Edits to a minibinder against a SnoaL-like domain-containing protein

Sequence of the target, a SnoaL-like domain-containing protein: MTSEAIATVEAYFDAFGTRDMERVLSHFTPEATWTIPGDPALTPWAGSRTGPVEIRQSLTAFFAAVEPLAFELGTMVEVDGRVLAPGWYSSRFHPSGQVLESEMILRFTVADGLIDDYRVFEDSLGITRTHLGDPLTSTPG

Sequence of the starting minibinder: EYEFDPEINYSPEEGVGYIEVRARDPETGDIRFFFEQVSARDRDLGDIEARAERIAERSGLSPRERRRLVALILAAAAIILYALSR

In silico complex, binder last:
Amino acid sequence: MTSEAIATVEAYFDAFGTRDMERVLSHFTPEATWTIPGDPALTPWAGSRTGPVEIRQSLTAFFAAVEPLAFELGTMVEVDGRVLAPGWYSSRFHPSGQVLESEMILRFTVADGLIDDYRVFEDSLGITRTHLGDPLTSTPG
Amino acid sequence: EYEFDPEINYSPEEGVGYIEVRARDPETGDIRFFFEQVSARDRDLGDIEARAERIAERSGLSPRERRRLVALILAAAAIILYALSR
């Protein structure tokens, strides 16, 4: 029994895998909020964005700097009107060339079949250090 | 048991391809995703297999499901590498 909100997020992940930016952005409301933790002066994809134009800027910066080698998204659950998706990834960050393996939780709010809010909960310190080339290891357990 | 539905996308000009596997459990309706990048620089399927096995190990899938997932990823990777070689 899959909720309509989970089905919306599933469609977003289907689009995300294609790297078709227009298809990905089509899953968001015009007023959608998009929050990636971190300091955008250090990791340009980080910060708070509103609407598809600004979300595109974040995604563009992310794919310019990050090579997603592999990831897994675990079972999505709906809690208090939000969809939570746990995940794990291995990504190479440029220009440092360093690889980070880490965990995240993605949180979505869905309105009328579209994503209205997106937030990532993740190790922003580990990501920032890996991106800048800090020797701090960020291998998860 | 999860039913796996793979999708392949690739860019010859970038020399990379992407494998996305949507997994659905028909009994519970649970949905999961597995993703792996394949590069023309991957001359040996060993690196691709190692990444797939790490994903499968972390996933909590049954041993049979893990073998099926890894096999799907390797088959998709072979298709991508062939396409990038053209």

All structures and binding changes described here are computed, and none is confirmed by measurement.

1. The binder receives p.Asp30Tyr/p.Phe34Leu/p.Phe35Leu in its third strand. Its Asp30 touches target Thr75, its Phe34 target Glu72, and its Phe35 target Pro68 and Phe71. The prediction, in summary, is a large setback, and the starting design stays. No reliable bound arrangement emerges, so the loss cannot be traced to any one contact.

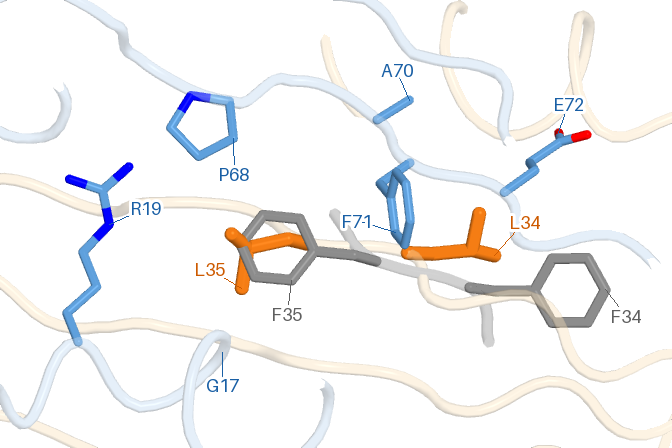
Binder edits p.Phe34Leu/p.Phe35Leu, with old side chains gray, new ones orange, and target residues including Pro68, Phe71 and Glu72 blue. Throughout, dashed lines are the polar contacts of just the one model drawn; a bond that most other predictions lack is treated as absent in the text.

2. The edit p.Gln37Phe replaces a third-strand glutamine that hydrogen-bonds to target Glu67 and pairs backbones with target Leu69. On this change, predicted binding suffers greatly, and the starting design is retained. The variant cannot be placed with confidence, leaving its failure in this sequence background unexplained.

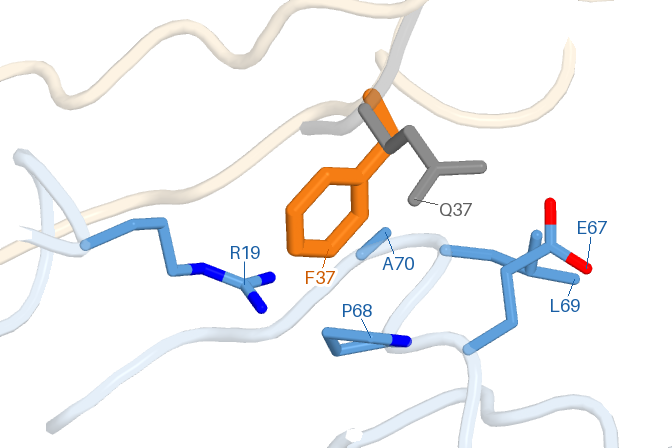
The p.Gln37Phe variant laid onto the earlier design's pose, near target Glu67, Pro68 and Leu69.

3. In the second strand, p.Glu20Arg replaces a glutamate lying near the likewise negative target Asp14. The model suggests enhanced recognition of the target, and the edit is carried forward. Binder Arg20 forms a salt bridge with that aspartate, so the gain probably comes from turning repulsion into attraction.

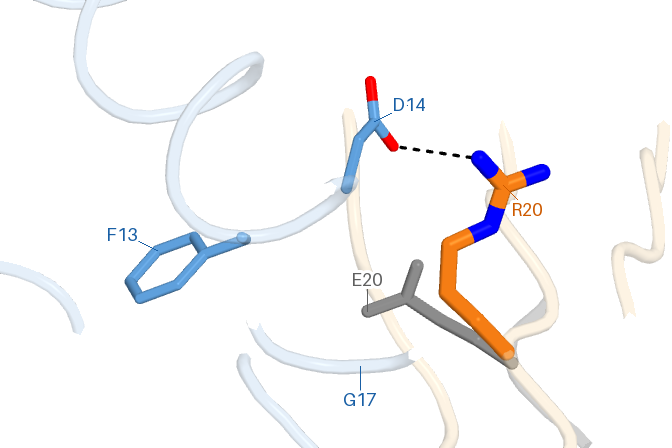
The edit p.Glu20Arg beside target Phe13, Asp14 and Gly17.

4. The edits are p.Glu7Asn/p.Phe33Arg/p.Ser59Asn. Binder Glu7 has no stable partner, third-strand Phe33 lies against target Glu10, Phe13, Asp14 and Leu73, and the binder's helical Ser59 meets target Glu72. Checked in silico, the set looks like a wash and is not kept. Binder Arg33 bridges to target Glu10 and Asp14, and binder Asn59 hydrogen-bonds to target Glu72. New polar contacts may merely offset lost aromatic packing.

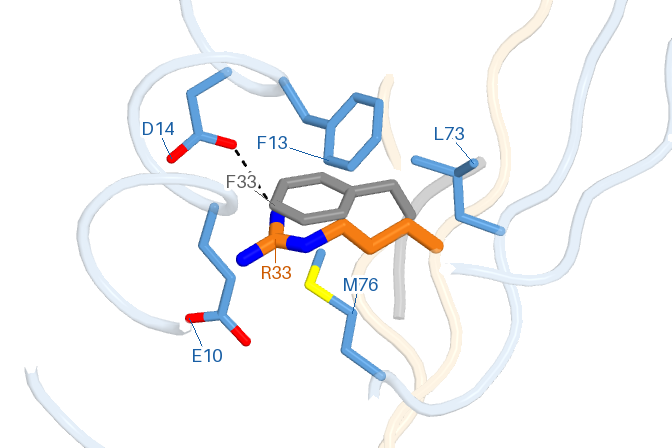
The edit p.Phe33Arg among target Glu10, Phe13, Asp14 and Leu73.

5. The pair p.Ile31Val/p.Phe33Met alters the same phenylalanine and a nearby isoleucine that touches target Glu10. This binder is predicted to outbind the best design so far and takes its place. Its Val31 still reaches target Glu10, while its Met33 retains target Glu10, Phe13 and Leu73 but leaves Asp14. Slimmer side chains may settle more easily here, though neither edit is isolated.

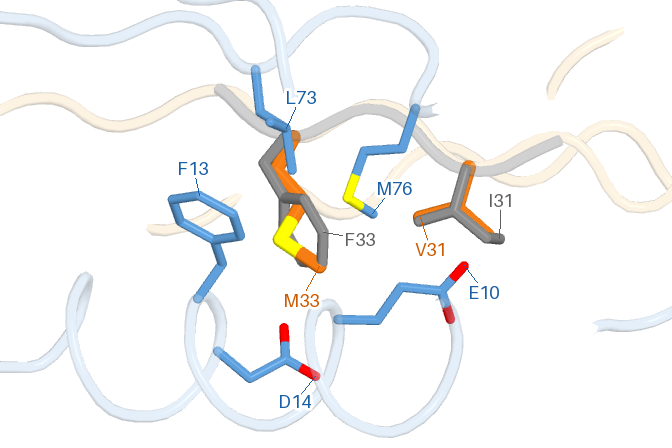
The edits p.Ile31Val/p.Phe33Met facing target Glu10, Phe13 and Leu73.

6. In p.Tyr18Leu/p.Phe35Trp/p.Arg51Pro, the outgoing tyrosine hydrogen-bonds to target Arg19, the phenylalanine touches target Gly17 and Phe71, and the arginine rests on target Leu69. The computed result amounts to a large setback, and the edits are dropped. Binder Trp35 adds target Phe13 and Phe16, but the leucine shifts to target Gly17 and the proline holds no contact. Proline lacks an amide hydrogen and may disturb the binder's helix, although the other edits could share the blame.

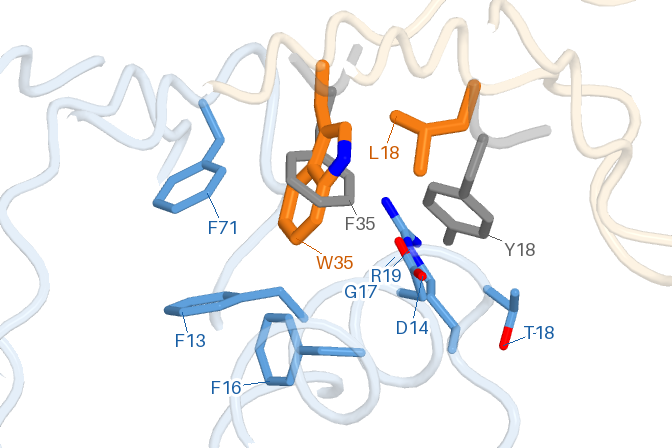
The edits p.Tyr18Leu/p.Phe35Trp near target Phe13, Phe16, Gly17, Arg19 and Phe71.

7. The pair p.Gln37Phe/p.Ile55Leu replaces a glutamine now touching target Pro68 and Leu69 and a helical isoleucine touching target Ala70, Glu72 and Trp88. With these edits, modelled binding improves, and both are kept. Binder Phe37 adds target Ala70, which binder Leu55 gives up. The same phenylalanine fares badly in trial 2, so its value apparently depends on the accompanying leucine or the edits adopted since.

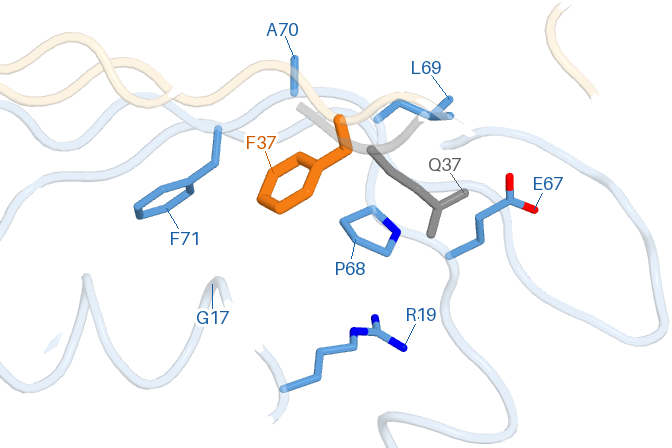
The edit p.Gln37Phe beside target Pro68, Leu69 and Ala70.

8. The set p.Asn9Tyr/p.Ala40Leu/p.Ile48Leu changes the first strand, a loop and the helix, at positions without steady target contacts. The model suggests that recognition is unaffected, and none is adopted. Binder Tyr9 reaches target Thr18, while neither leucine finds a partner, so the added bulk probably buries little target surface.

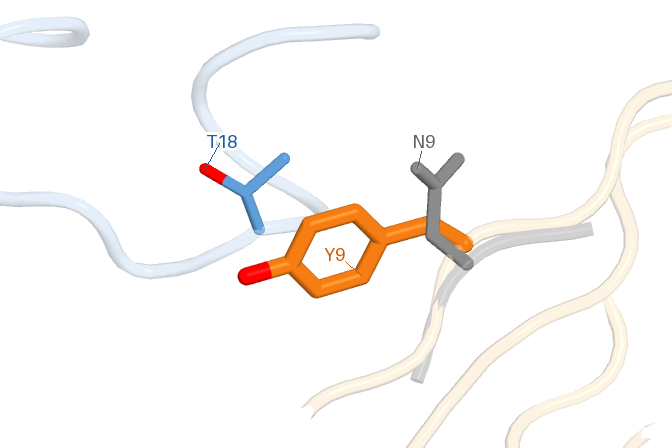
The edit p.Asn9Tyr with target Thr18.

9. In p.Met33His/p.Phe37Met/p.Leu55Ile, the old methionine touches target Leu73, the phenylalanine target Pro68 through Ala70, and the leucine target Glu72 and Trp88. In silico, this looks like a severe downgrade and is discarded. Binder His33 leans on target Glu10 instead, binder Met37 loses target Ala70, and binder Ile55 adds target Phe71. Backbone pairing survives at both strand positions, which points to side-chain fit without singling out an edit.

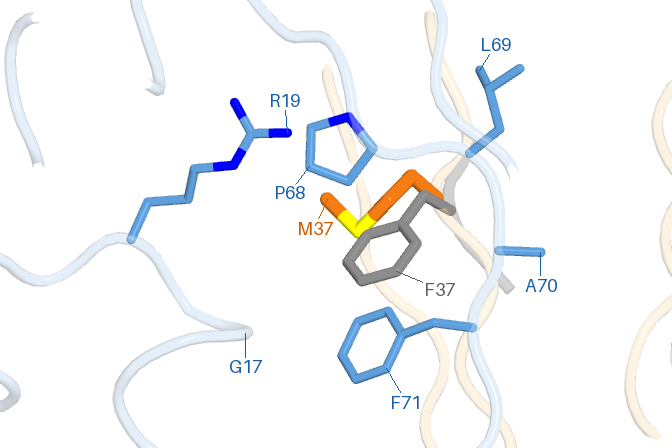
The edit p.Phe37Met near target Pro68, Leu69 and Ala70.

10. Alone, p.Asn9Tyr replaces the first-strand asparagine, which has no lasting target contact. The variant is predicted to match the best design so far and is set aside. The tyrosine only grazes target Thr18, probably too lightly to matter.

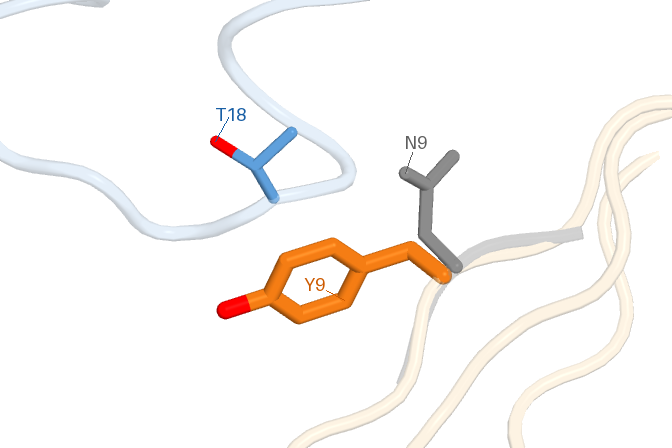
The single edit p.Asn9Tyr beside target Thr18.

11. The pair p.Thr28Ile/p.Leu55Trp changes a loop threonine, backbone-bonded to target Met1, and the helical leucine against target Glu72 and Trp88. In summary, a large setback is predicted, and neither edit stays. Binder Ile28 loses the backbone bond, and binder Trp55 trades target Glu72 for Ala70. The lost loop contact, crowding by the indole ring, or both could be responsible.

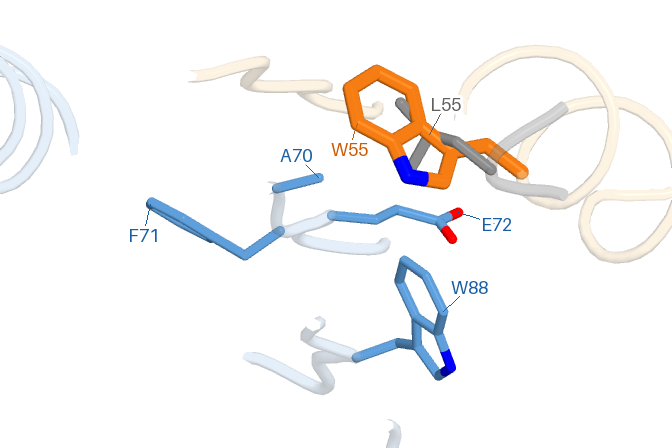
The edit p.Leu55Trp among target Ala70, Glu72 and Trp88.

12. The edits p.Val16Arg/p.Tyr18Asn/p.Glu36Leu fall in the second and third strands. The valine has no steady partner, the tyrosine touches target Gly17 and Thr18, and the glutamate brushes target Leu69 and Ala70. Here predicted binding improves, and all three are carried forward. Binder Arg16 forms a salt bridge with target Glu67, despite lying against the positive target Arg19. Binder Asn18 hydrogen-bonds to the backbone of target Asp14, and binder Asn9 to target Arg23. This polar network plausibly explains the gain, since the leucine hardly engages, but the contributions are not separated.

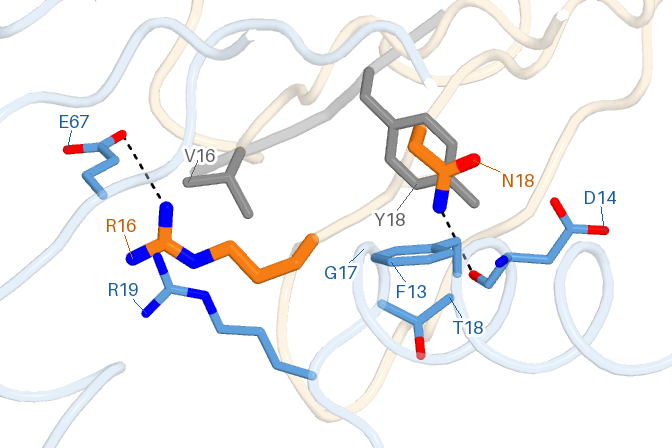
The edits p.Val16Arg/p.Tyr18Asn near target Asp14, Gly17, Arg19 and Glu67.

13. The edit p.Met33Ser shortens a side chain resting on target Glu10 and Leu73. The model suggests no effect on recognition, so methionine stays. Serine hydrogen-bonds to target Glu10 and preserves the backbone bond to target Leu73, implying that this position needs little hydrophobic bulk.

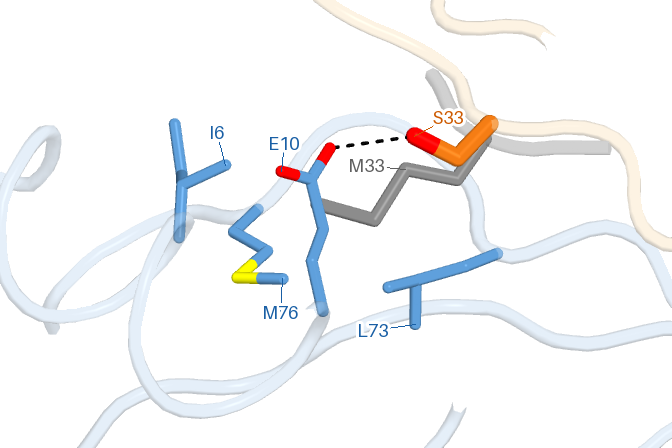
The edit p.Met33Ser with target Ile6, Glu10 and Leu73.

14. The pair p.Phe34Trp/p.Arg54His replaces a phenylalanine against target Glu72 and a helical arginine salt-bridged to target Glu101. Checked computationally, it looks like a downgrade and is dropped. The tryptophan keeps the same partner, while the histidine touches target Trp88 and hydrogen-bonds to Glu101. Losing the charge pair may be the cost, though binder Asn9 and Glu14 also lose contacts.

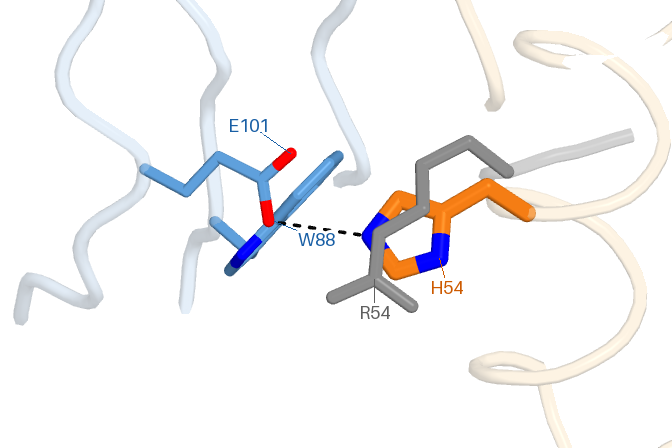
The edit p.Arg54His beside target Trp88 and Glu101.

15. The set p.Phe34Met/p.Arg54Asn/p.Arg58Trp changes those same residues and a helical arginine that bridges to target Glu72 and Glu103 and lies on Trp88. This binder is expected to underperform the best design so far and is not kept. Its Met34 still meets target Glu72, its Asn54 hydrogen-bonds to target Glu101, and its Trp58 spreads onto target Gly74, Pro86 and Gly87. Broader packing apparently fails to repay the lost charge pairing on this acidic surface.

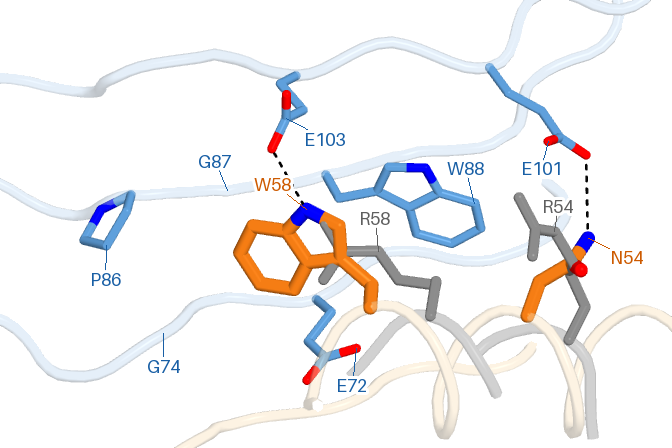
The edits p.Arg54Asn/p.Arg58Trp facing target Glu72, Trp88, Glu101 and Glu103.

16. The edit p.Phe37Ser removes a ring now nestled among target Phe16, Gly17 and Pro68 through Phe71. The computed verdict is a setback, and phenylalanine stays. Serine keeps its contacts with target Leu69 and hydrogen-bonds to the backbone of target Pro68, but probably leaves this largely nonpolar patch underfilled.

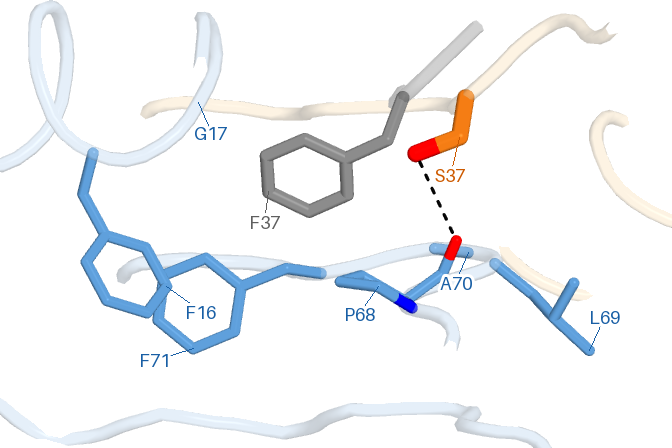
The edit p.Phe37Ser among target Phe16, Pro68, Leu69 and Phe71.

17. The edit p.Arg54Phe replaces only the helical arginine paired with target Glu101. On this substitution, predicted binding suffers greatly, and arginine is retained. The ring still touches the glutamate but cannot balance its charge, a likely reason for the decline. Binder Arg58 also loses its salt bridges to target Glu72 and Glu103.

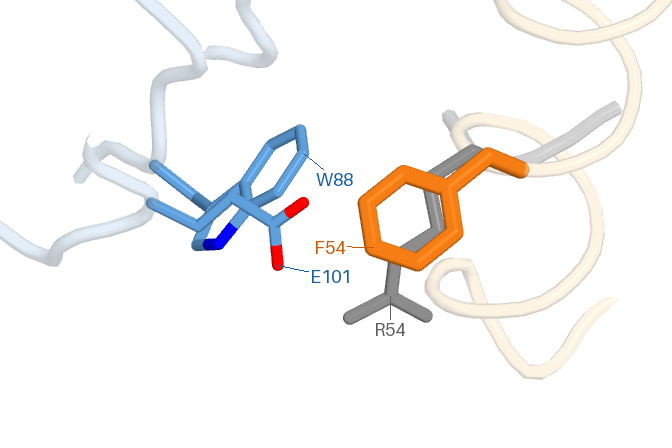
The edit p.Arg54Phe with target Trp88 and Glu101.

18. The pair p.Glu14Asp/p.Phe37Leu shortens a loop glutamate touching target Arg19 and replaces the ring set against target Phe16, Gly17 and Pro68 through Phe71. The model suggests that this hinders recognition, and both edits are dropped. The aspartate makes no stable contact, and the leucine gains target Arg19 but loses Phe16, Gly17 and Ala70. Poorer filling would agree with trial 16, though the loop edit may contribute.

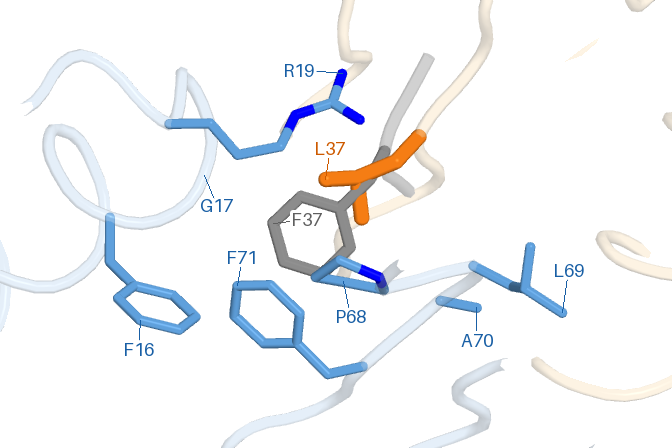
The edit p.Phe37Leu near target Phe16, Arg19, Pro68 and Phe71.

19. In p.Glu14Trp/p.Met33His/p.Arg58Val, the outgoing glutamate touches target Arg19, the methionine target Glu10 and Leu73, and the arginine target Glu72, Trp88 and Glu103. In silico, the exchange looks even, and it is not adopted. Binder Trp14 covers target Arg19 and Asp20, binder His33 hydrogen-bonds to target Glu10, and binder Val58 keeps only target Trp88. Either the lost salt bridges are dispensable or the new contacts compensate.

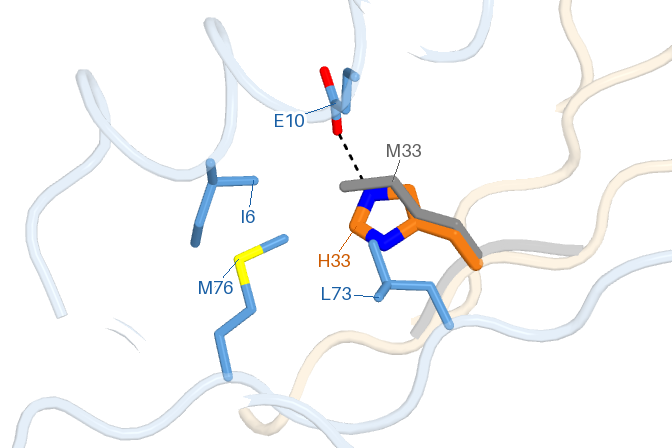
The edit p.Met33His beside target Ile6, Glu10 and Leu73.

The best design overall comes from trial 12 and is predicted to bind far better than the start. It carries p.Val16Arg/p.Tyr18Asn/p.Glu20Arg/p.Ile31Val/p.Phe33Met/p.Glu36Leu/p.Gln37Phe/p.Ile55Leu.

Its sequence: EYEFDPEINYSPEEGRGNIRVRARDPETGDVRMFFLFVSARDRDLGDIEARAERLAERSGLSPRERRRLVALILAAAAIILYALSR

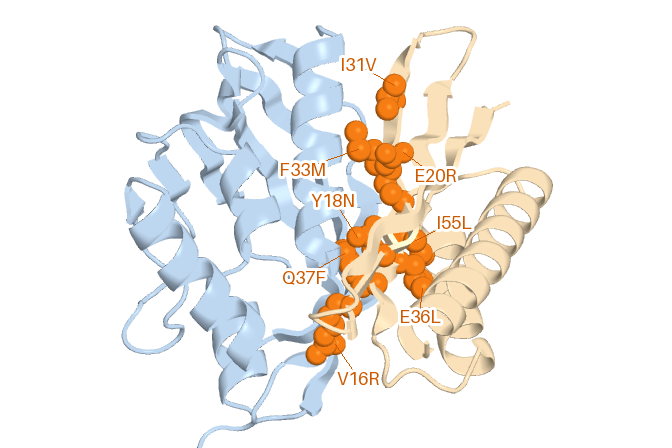
The final complex, with the target pale blue, the binder pale orange, and side chains that differ from the start as orange spheres.

The predictions favor a binder whose strand positions 33, 35 and 37 pair backbones with target Leu73, Phe71 and Leu69. In the final setting, binder position 37 prefers phenylalanine to a smaller side chain, whereas position 33 accepts methionine or serine. Binder Phe34, Phe35 and Leu55 supply further packing, although they are varied only alongside other edits.

Around this strand, the predictions favor arginine opposite acidic groups: binder position 20 facing target Glu10 and Asp14, position 54 facing target Glu101 and, less certainly, position 16 facing target Glu67, accompanied by a hydrogen-bonding asparagine at binder position 18. They argue against an acid at binder position 20 or an uncharged residue at 54 and, from combined edits only, against proline at 51 or tryptophan at 55. Extra bulk at binder positions 9, 40 and 48 brings no predicted benefit.